# Nanobody design against a Sabethini perlucin-like protein

The site on this perlucin-like protein from Sabethini posed a problem of mixed chemistry. Built mostly from loops, it placed acidic and basic side chains beside aromatic rings and exposed backbone. A binder had to cover the nonpolar surfaces while finding partners for the polar groups it shielded from water.

Target sequence: MHFTVYLSSLLLLAITSFGQNGIPFNVGRFNKYVVINNRVNYFEAWRGCQYYGQQLASITTREENEILRELLDMPEHANHTYWIAGTDVGRKGSWIWITNNEPVVLFTNWGHVGPDMSQRQNCMTVGRFADDRTMWDDVECDQNMYFICERIPRKPIRYVS

Starting nanobody (VHH): QVQLVESGGGLVQAGGSLRLSCAASGFTFDDKDVYWYRQAPGKEREWVAAIRWNNGSTRYADSVKGRFTISRDNAKNTVYLQMNSLKPEDTAVYYCNVIDFKGNGDFISYWGQGTQVTVSA

Predicted structure:
Amino acid sequence: MHFTVYLSSLLLLAITSFGQNGIPFNVGRFNKYVVINNRVNYFEAWRGCQYYGQQLASITTREENEILRELLDMPEHANHTYWIAGTDVGRKGSWIWITNNEPVVLFTNWGHVGPDMSQRQNCMTVGRFADDRTMWDDVECDQNMYFICERIPRKPIRYVS
Amino acid sequence: QVQLVESGGGLVQAGGSLRLSCAASGFTFDDKDVYWYRQAPGKEREWVAAIRWNNGSTRYADSVKGRFTISRDNAKNTVYLQMNSLKPEDTAVYYCNVIDFKGNGDFISYWGQGTQVTVSA
């Protein structure tokens, strides 16, 4: 059974991996993040992603950051800032990803001025720095900005091929 | 019209010092973070230093830490880059940059024309 399913799935995966027009793409790479062009405060963005079965984007690896860079470098996303999931509202200086409640410690990408230790700038954005649009900036959470959602991960596949 | 004008570049021997200035017109630096970038021939523009508007905190690229100091004089509407212990690899055109936030998540990025710094061995 596995050999028969494997051969059939391999043919289908090869076709779908190159897309309908023959353009190659990495499965999951271009589907991970979605820009939402509705200006809202941070908490509305958090709820907005959940309303569509998604979550506010977290950027936890260099690979994820490169996917984000490709999205932000598209011309239609130029000159805007976007909410992402980072916040220190619960404890100033202790940044977490609100979407998975994990601390922001292993991968960081703070902008050239870093996070502001003021009590009012508790929510994380991307897009402000022209030399690297993926760098993070802290801002007041009640500002209205576009936002980026991510797909909720599916259960792990037991076979890796 | 927003304009940023860099000055103070020149030719200097390794180990020497220069002070760059960035003067603004058409807006004030009072509420702006200010950045210095540089671009060597054949290389991409790279960030050098930054100063935050609200608390004056500064940050530096690793390649210039301990040698370069960014400062601001809001009364003169000018930002400075003091460059000490200069090395030939510091040779580049140096640019001043400000990001003007429009209050709705949009921004405009302003650049000066640049000033040439050349460090001879």

Residues are numbered sequentially along each chain, not by an antibody scheme. All structures and binding effects were computed, and experiments would be needed to confirm them. Each mutant was compared with the parent sequence, meaning the best design up to that point.

## 1. Positions 35 and 107

Changing Tyr35 to Ile in CDR1 and Phe107 to Gln in CDR3 was predicted to stabilize the complex greatly. Ile35 lay against target His112 and Phe129, as the tyrosine had. Gln107 kept the backbone hydrogen bond to target Asn79 and added bonds to Thr81 and the backbone of Gly127 and Arg128. Its amide probably satisfied polar groups that a phenyl ring could only cover, although neither change was tested alone.

Elsewhere, binder Asp33 gained a salt bridge to target Arg128, and binder Asn54 lost its bond to target Asp116. This mutant became the parent sequence.

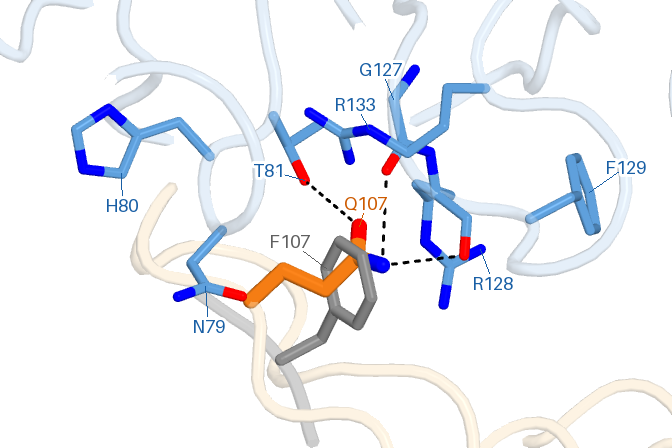
Phe107 to Gln near target Asn79, Thr81, Gly127 and Arg128, with the old side chain gray, the new one orange and target residues blue. Here and below, any dashes link polar atoms that lie close in one sampled model; the discussion ignores those that don't recur across predictions.

## 2. Positions 33 and 102

With Asp33 to Trp in CDR1 and Lys102 to Met in CDR3, the modelled interface deteriorated sharply. Asp33 had paired with target Arg128, while Lys102 had only grazed target Gln143. The mutant could not be placed reliably, so crowding by the indole remained a guess. The parent sequence was kept.

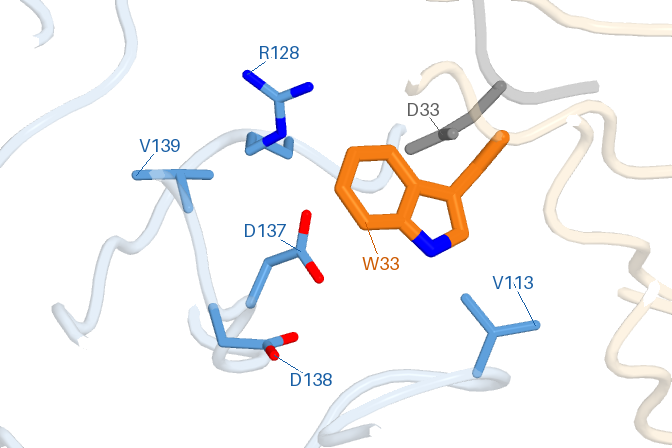
Asp33 to Trp beside target Val113, Arg128 and Asp137.

## 3. Positions 105 and 106

The CDR3 changes Gly105 to Val and Asp106 to Tyr were predicted to destabilize the complex severely and were dropped. Gly105 had bonded backbone to backbone with target Thr81 and Asn144, whereas valine made only glancing contacts. Tyr106 lost the aspartate's salt bridge to target Arg39 and hydrogen bond to Tyr146. Binder Gln107 also lost its backbone bond to target Asn79, suggesting that this stretch of loop had come unseated.

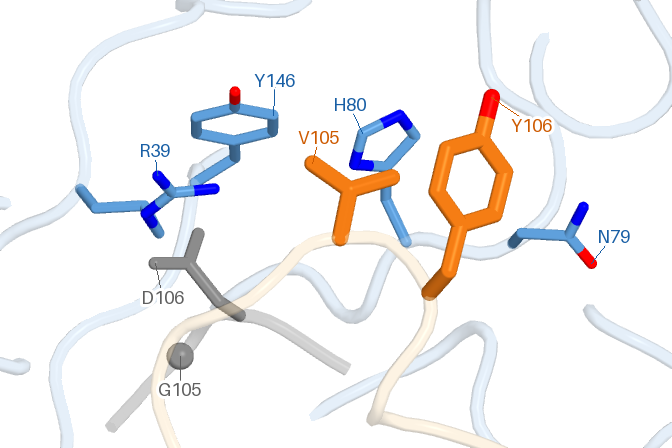
Gly105 to Val and Asp106 to Tyr near target Arg39, His80 and Tyr146, with the old binder laid onto the new pose.

## 4. Positions 33, 59 and 109

After Asp33 to Leu, Arg59 to Gly in CDR2 and Ser109 to Asn in CDR3, the modelled interface improved. Leu33 exchanged the salt bridge with target Arg128 for packing on Phe129, and removed a negative charge from beside target Asp137. Gly59 gave up the arginine's contacts with target Val113, Gly114 and Pro115, barely reaching that loop, while Asn109 brushed target Asn79 and Ala130.

Nonpolar contact and reduced repulsion at position 33 may have outweighed the losses, but the contributions could not be separated. All three changes were carried forward.

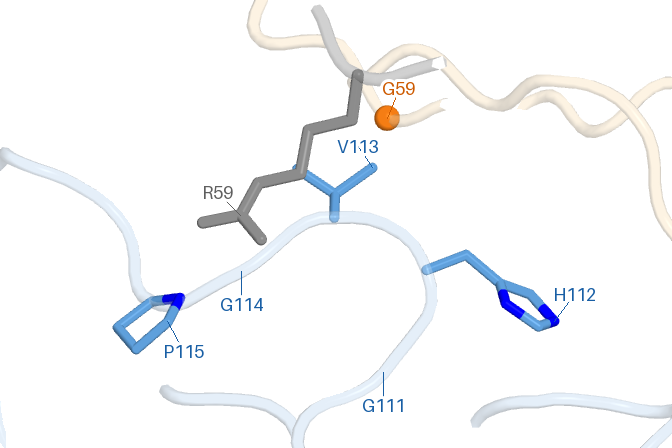
Arg59 to Gly beside target His112, Val113, Gly114 and Pro115.

## 5. Positions 34 and 35

Val34 to Thr and Ile35 to Thr, both in CDR1, were predicted to stabilize the complex. Their own contacts did not explain this: position 34 had no lasting target contact, and position 35 only skimmed the surface before and after. The effect may have been indirect, since binder Tyr37 and Arg52 gained hydrogen bonds to the backbone of target Asp131 and Val113, respectively, and binder Ile99 settled against target Phe129. Both threonines entered the parent sequence.

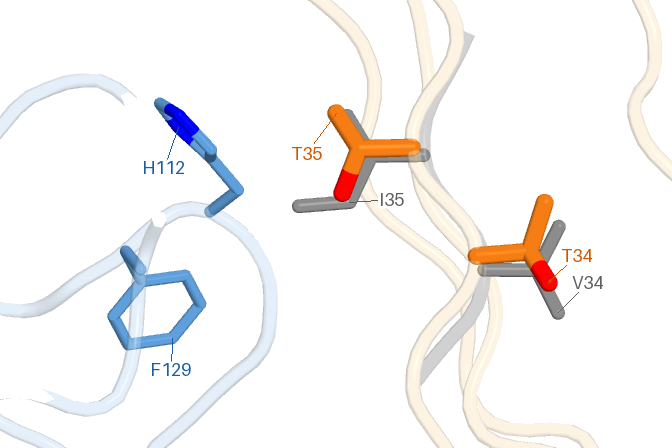
Ile35 to Thr and Val34 to Thr, with target His112 and Phe129.

## 6. Positions 50, 52 and 97

This mutant combined Ala50 to Met and Arg52 to Gly in CDR2 with Asn97 to Phe in CDR3. The modelled interface deteriorated greatly, and the parent sequence stood. Arg52 had formed a salt bridge with target Asp137, rested on Val113 and bonded to its backbone, while the other two residues had scarcely met the target. Losing the arginine was a plausible cause, but no dependable binding geometry emerged to check this.

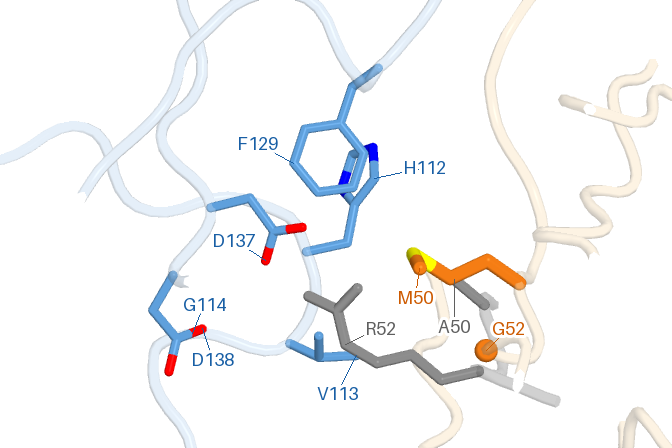
Arg52 to Gly and Ala50 to Met near target His112, Val113 and Asp137.

## 7. Positions 52 and 105

Together, Arg52 to Leu and Gly105 to Pro were predicted to destabilize the complex strongly, and the binder's placement became uncertain. Leucine has no charge to offer target Asp137, and proline restricts the backbone and lacks an amide hydrogen. Either could have undone the parent's polar contacts, and neither was retained.

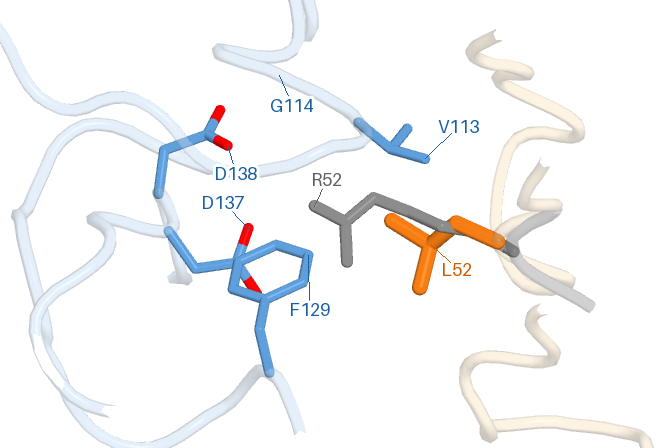
Arg52 to Leu near target Val113 and Asp137, with the mutant laid onto the parent's pose.

## 8. Positions 104 and 109

When CDR3 received Asn104 to Tyr and Asn109 to Leu, the modelled interface deteriorated markedly. Tyr104 leaned on target Arg39 but lost the backbone hydrogen bond to it, and Leu109 packed against target Ala130. Binder Arg52 lost its bond to the target Val113 backbone, although binder Asp106 gained one to target His80. The new contacts apparently did not repay the losses, and the mutant was set aside.

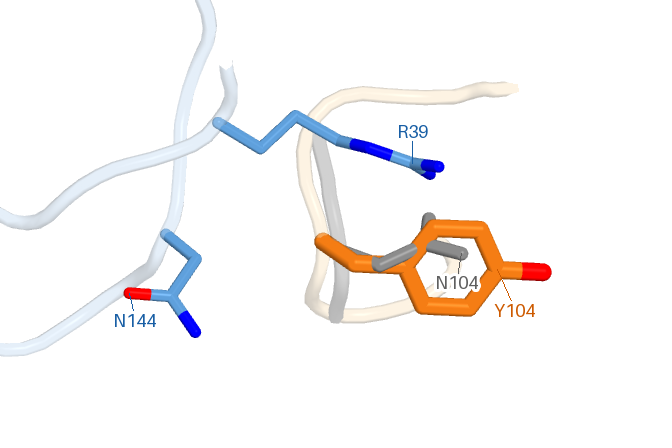
Asn104 to Tyr beside target Arg39 and Asn144.

## 9. Positions 33, 52 and 59

Leu33 to Ser, Arg52 to Gln and Gly59 to Ala were predicted to destabilize the complex greatly. Ser33 no longer reached target Phe129. Gln52 still lay on target Val113 but lacked the backbone bond and the salt bridge to Asp137, which suggested that packing alone was insufficient there. Ala59 added contact with target His112 and Val113 without rescuing the mutant, so the parent sequence was unchanged.

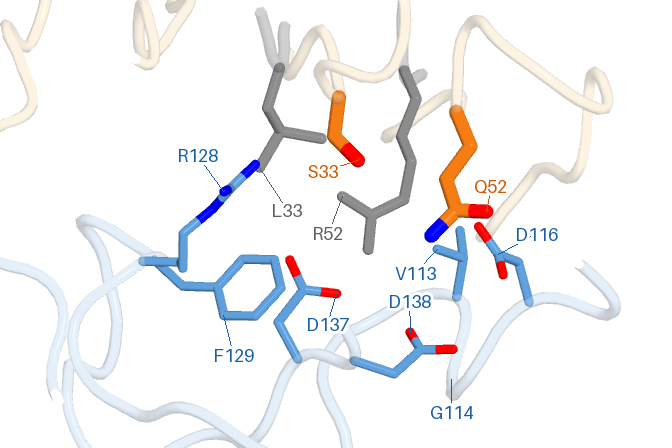
Arg52 to Gln and Leu33 to Ser near target Val113, Phe129 and Asp137.

## 10. Positions 59, 103 and 105

Following Gly59 to Ser, Gly103 to Lys and Gly105 to Ser, the modelled interface deteriorated steeply. Ser59 gained a bond to the target His112 backbone, and Lys103 in CDR3 stayed peripheral. Ser105, however, lost the backbone pairing with target Thr81 and Asn144, as did binder Gln107 with target Asn79. Even a small side chain at 105 may have disturbed the loop. None of the changes was kept.

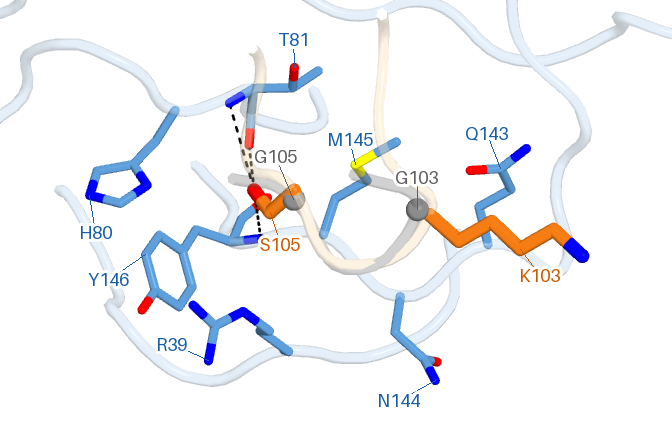
Gly105 to Ser and Gly103 to Lys near target Thr81, Gln143 and Asn144.

## 11. Positions 59 and 105

Pairing Gly59 to Tyr with Gly105 to Leu was predicted to destabilize the complex severely. Tyr59 rested on target Val113, and Leu105 made a backbone bond to target Arg39 in place of those to Thr81 and Asn144. The binder shifted, and its Ile99 came away from target Phe129 and Ala130. The added bulk seemed incompatible with the earlier fit, and the parent sequence remained.

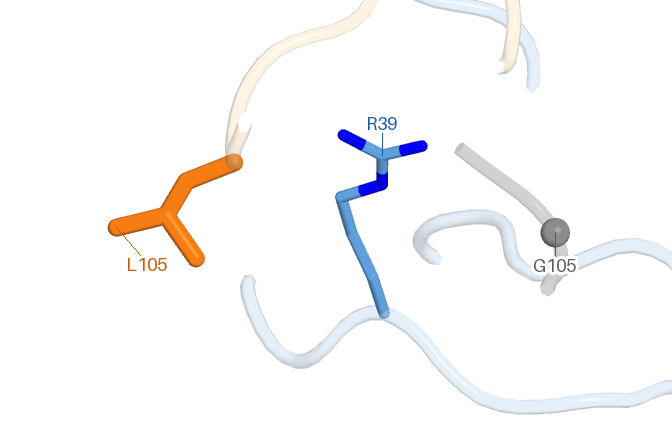
Gly105 to Leu beside target Arg39, with the old binder laid onto the new pose.

## 12. Positions 57, 104 and 107

With Ser57 to Pro in CDR2, Asn104 to Asp and Gln107 to Arg, the modelled interface deteriorated greatly. Position 57 remained marginal. Asp104 touched target Arg39 without forming a salt bridge, and the backbone bond was lost. Arg107 bonded to the backbone of target Ala78 and Gly127, but gave up the bonds to Asn79 and Thr81 and approached target Arg133, where repulsion probably added to the cost. The mutant was discarded.

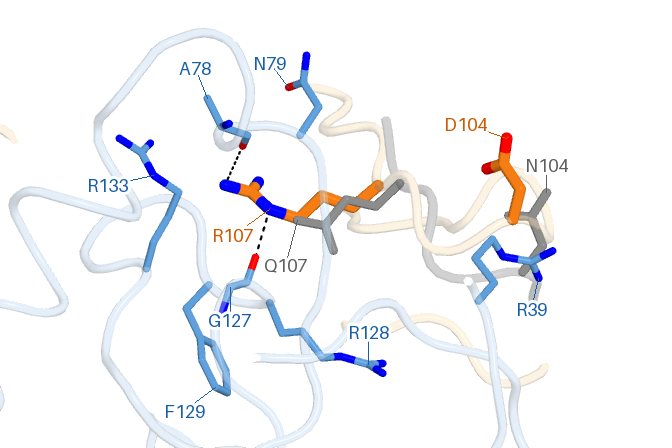
Gln107 to Arg and Asn104 to Asp near target Arg39, Asn79 and Arg133.

## 13. Positions 99, 105 and 109

The CDR3 changes Ile99 to Ala, Gly105 to Met and Asn109 to Ser were predicted to destabilize the complex strongly and were not adopted. The shorter Ala99 lost the packing on target Phe129 and Ala130, Met105 lost the backbone bonds to target Thr81 and Asn144, and Ser109 made no lasting contact. Both nonpolar and polar losses probably contributed.

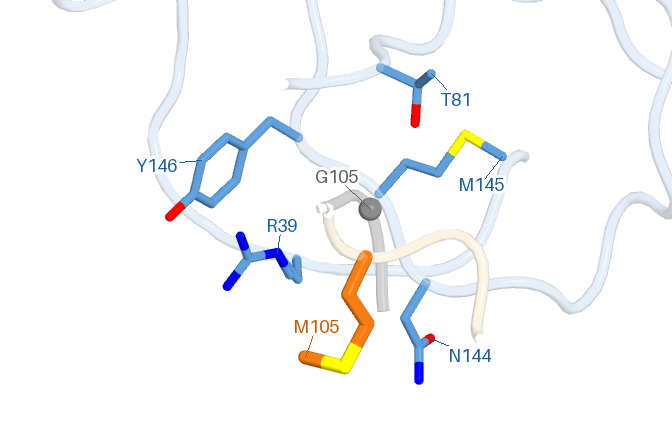
Gly105 to Met near target Arg39, Thr81 and Asn144.

## 14. Positions 52 and 55

Once CDR2 carried Arg52 to Ala and Asn55 to Leu, the modelled interface deteriorated drastically, leaving no trustworthy arrangement to inspect. In the parent sequence, which was kept, Arg52 paired with target Asp137 and Asn55 bonded to target Asp116. Hydrocarbon side chains presumably deprived both carboxylates of these partners.

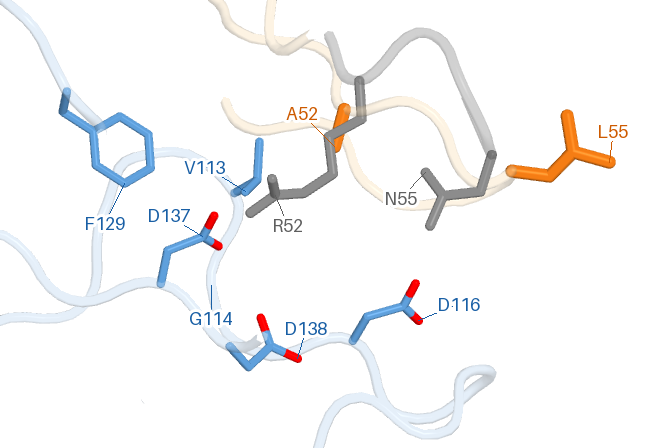
Arg52 to Ala and Asn55 to Leu near target Val113, Asp116 and Asp137.

## 15. Positions 33 and 50

Leu33 to Phe and Ala50 to Leu were predicted to destabilize the complex, though less severely than the preceding mutant. Packing increased: Phe33 covered target Arg128 as well as Phe129, and Leu50 met target His112, Val113 and Phe129. However, binder Asn104 lost its backbone bond to target Arg39, so extra bulk here may have impaired the fit of CDR3. Neither change was kept.

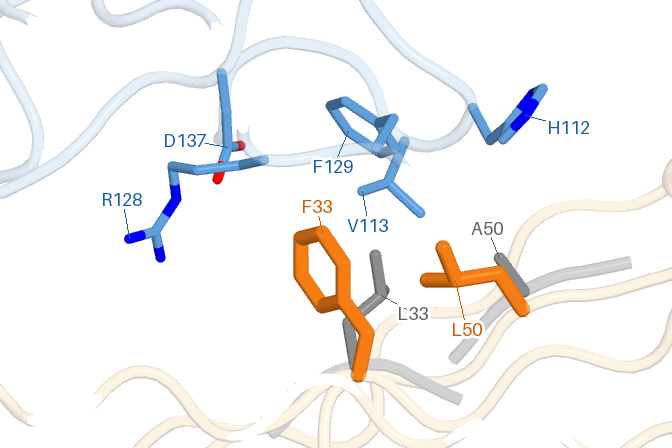
Leu33 to Phe and Ala50 to Leu near target His112, Val113, Arg128 and Phe129.

## The resulting design

Mutant 5 was the best overall, with a modelled interface that was confidently predicted and greatly improved over the start. It carried Asp33 to Leu, Val34 to Thr, Tyr35 to Thr, Arg59 to Gly, Phe107 to Gln and Ser109 to Asn.

Final sequence: QVQLVESGGGLVQAGGSLRLSCAASGFTFDDKLTTWYRQAPGKEREWVAAIRWNNGSTGYADSVKGRFTISRDNAKNTVYLQMNSLKPEDTAVYYCNVIDFKGNGDQINYWGQGTQVTVSA

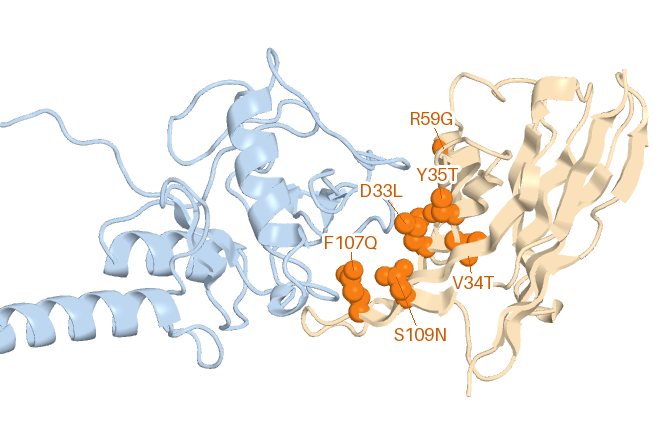
The final complex, with the target pale blue, the binder pale orange and side chains that differ from the start as orange spheres.

## What this target wants from a binder

Because changes always came in groups, preferences at single positions were inferred. In CDR3, the predictions favored close hydrogen bonding: glycine at 105 against the backbone of target Thr81 and Asn144, and a neutral amide at 107 among target Asn79, Thr81 and Gly127. The binder's Asn104 backbone and acidic Asp106 engaged target Arg39.

The target's acidic residues were best served by binder Arg52 at Asp137, binder Asn55 at Asp116 and binder Tyr37 at Asp131. Medium-sized aliphatic side chains at 33 and 99 suited target Phe129, while the binder's framework Trp47 covered target His112.

Every mutant that replaced binder Arg52 or Gly105 fared far worse, as did the one that put a positive charge at 107. The predictions favored avoiding those changes, along with added bulk that gained packing at the expense of backbone hydrogen bonds.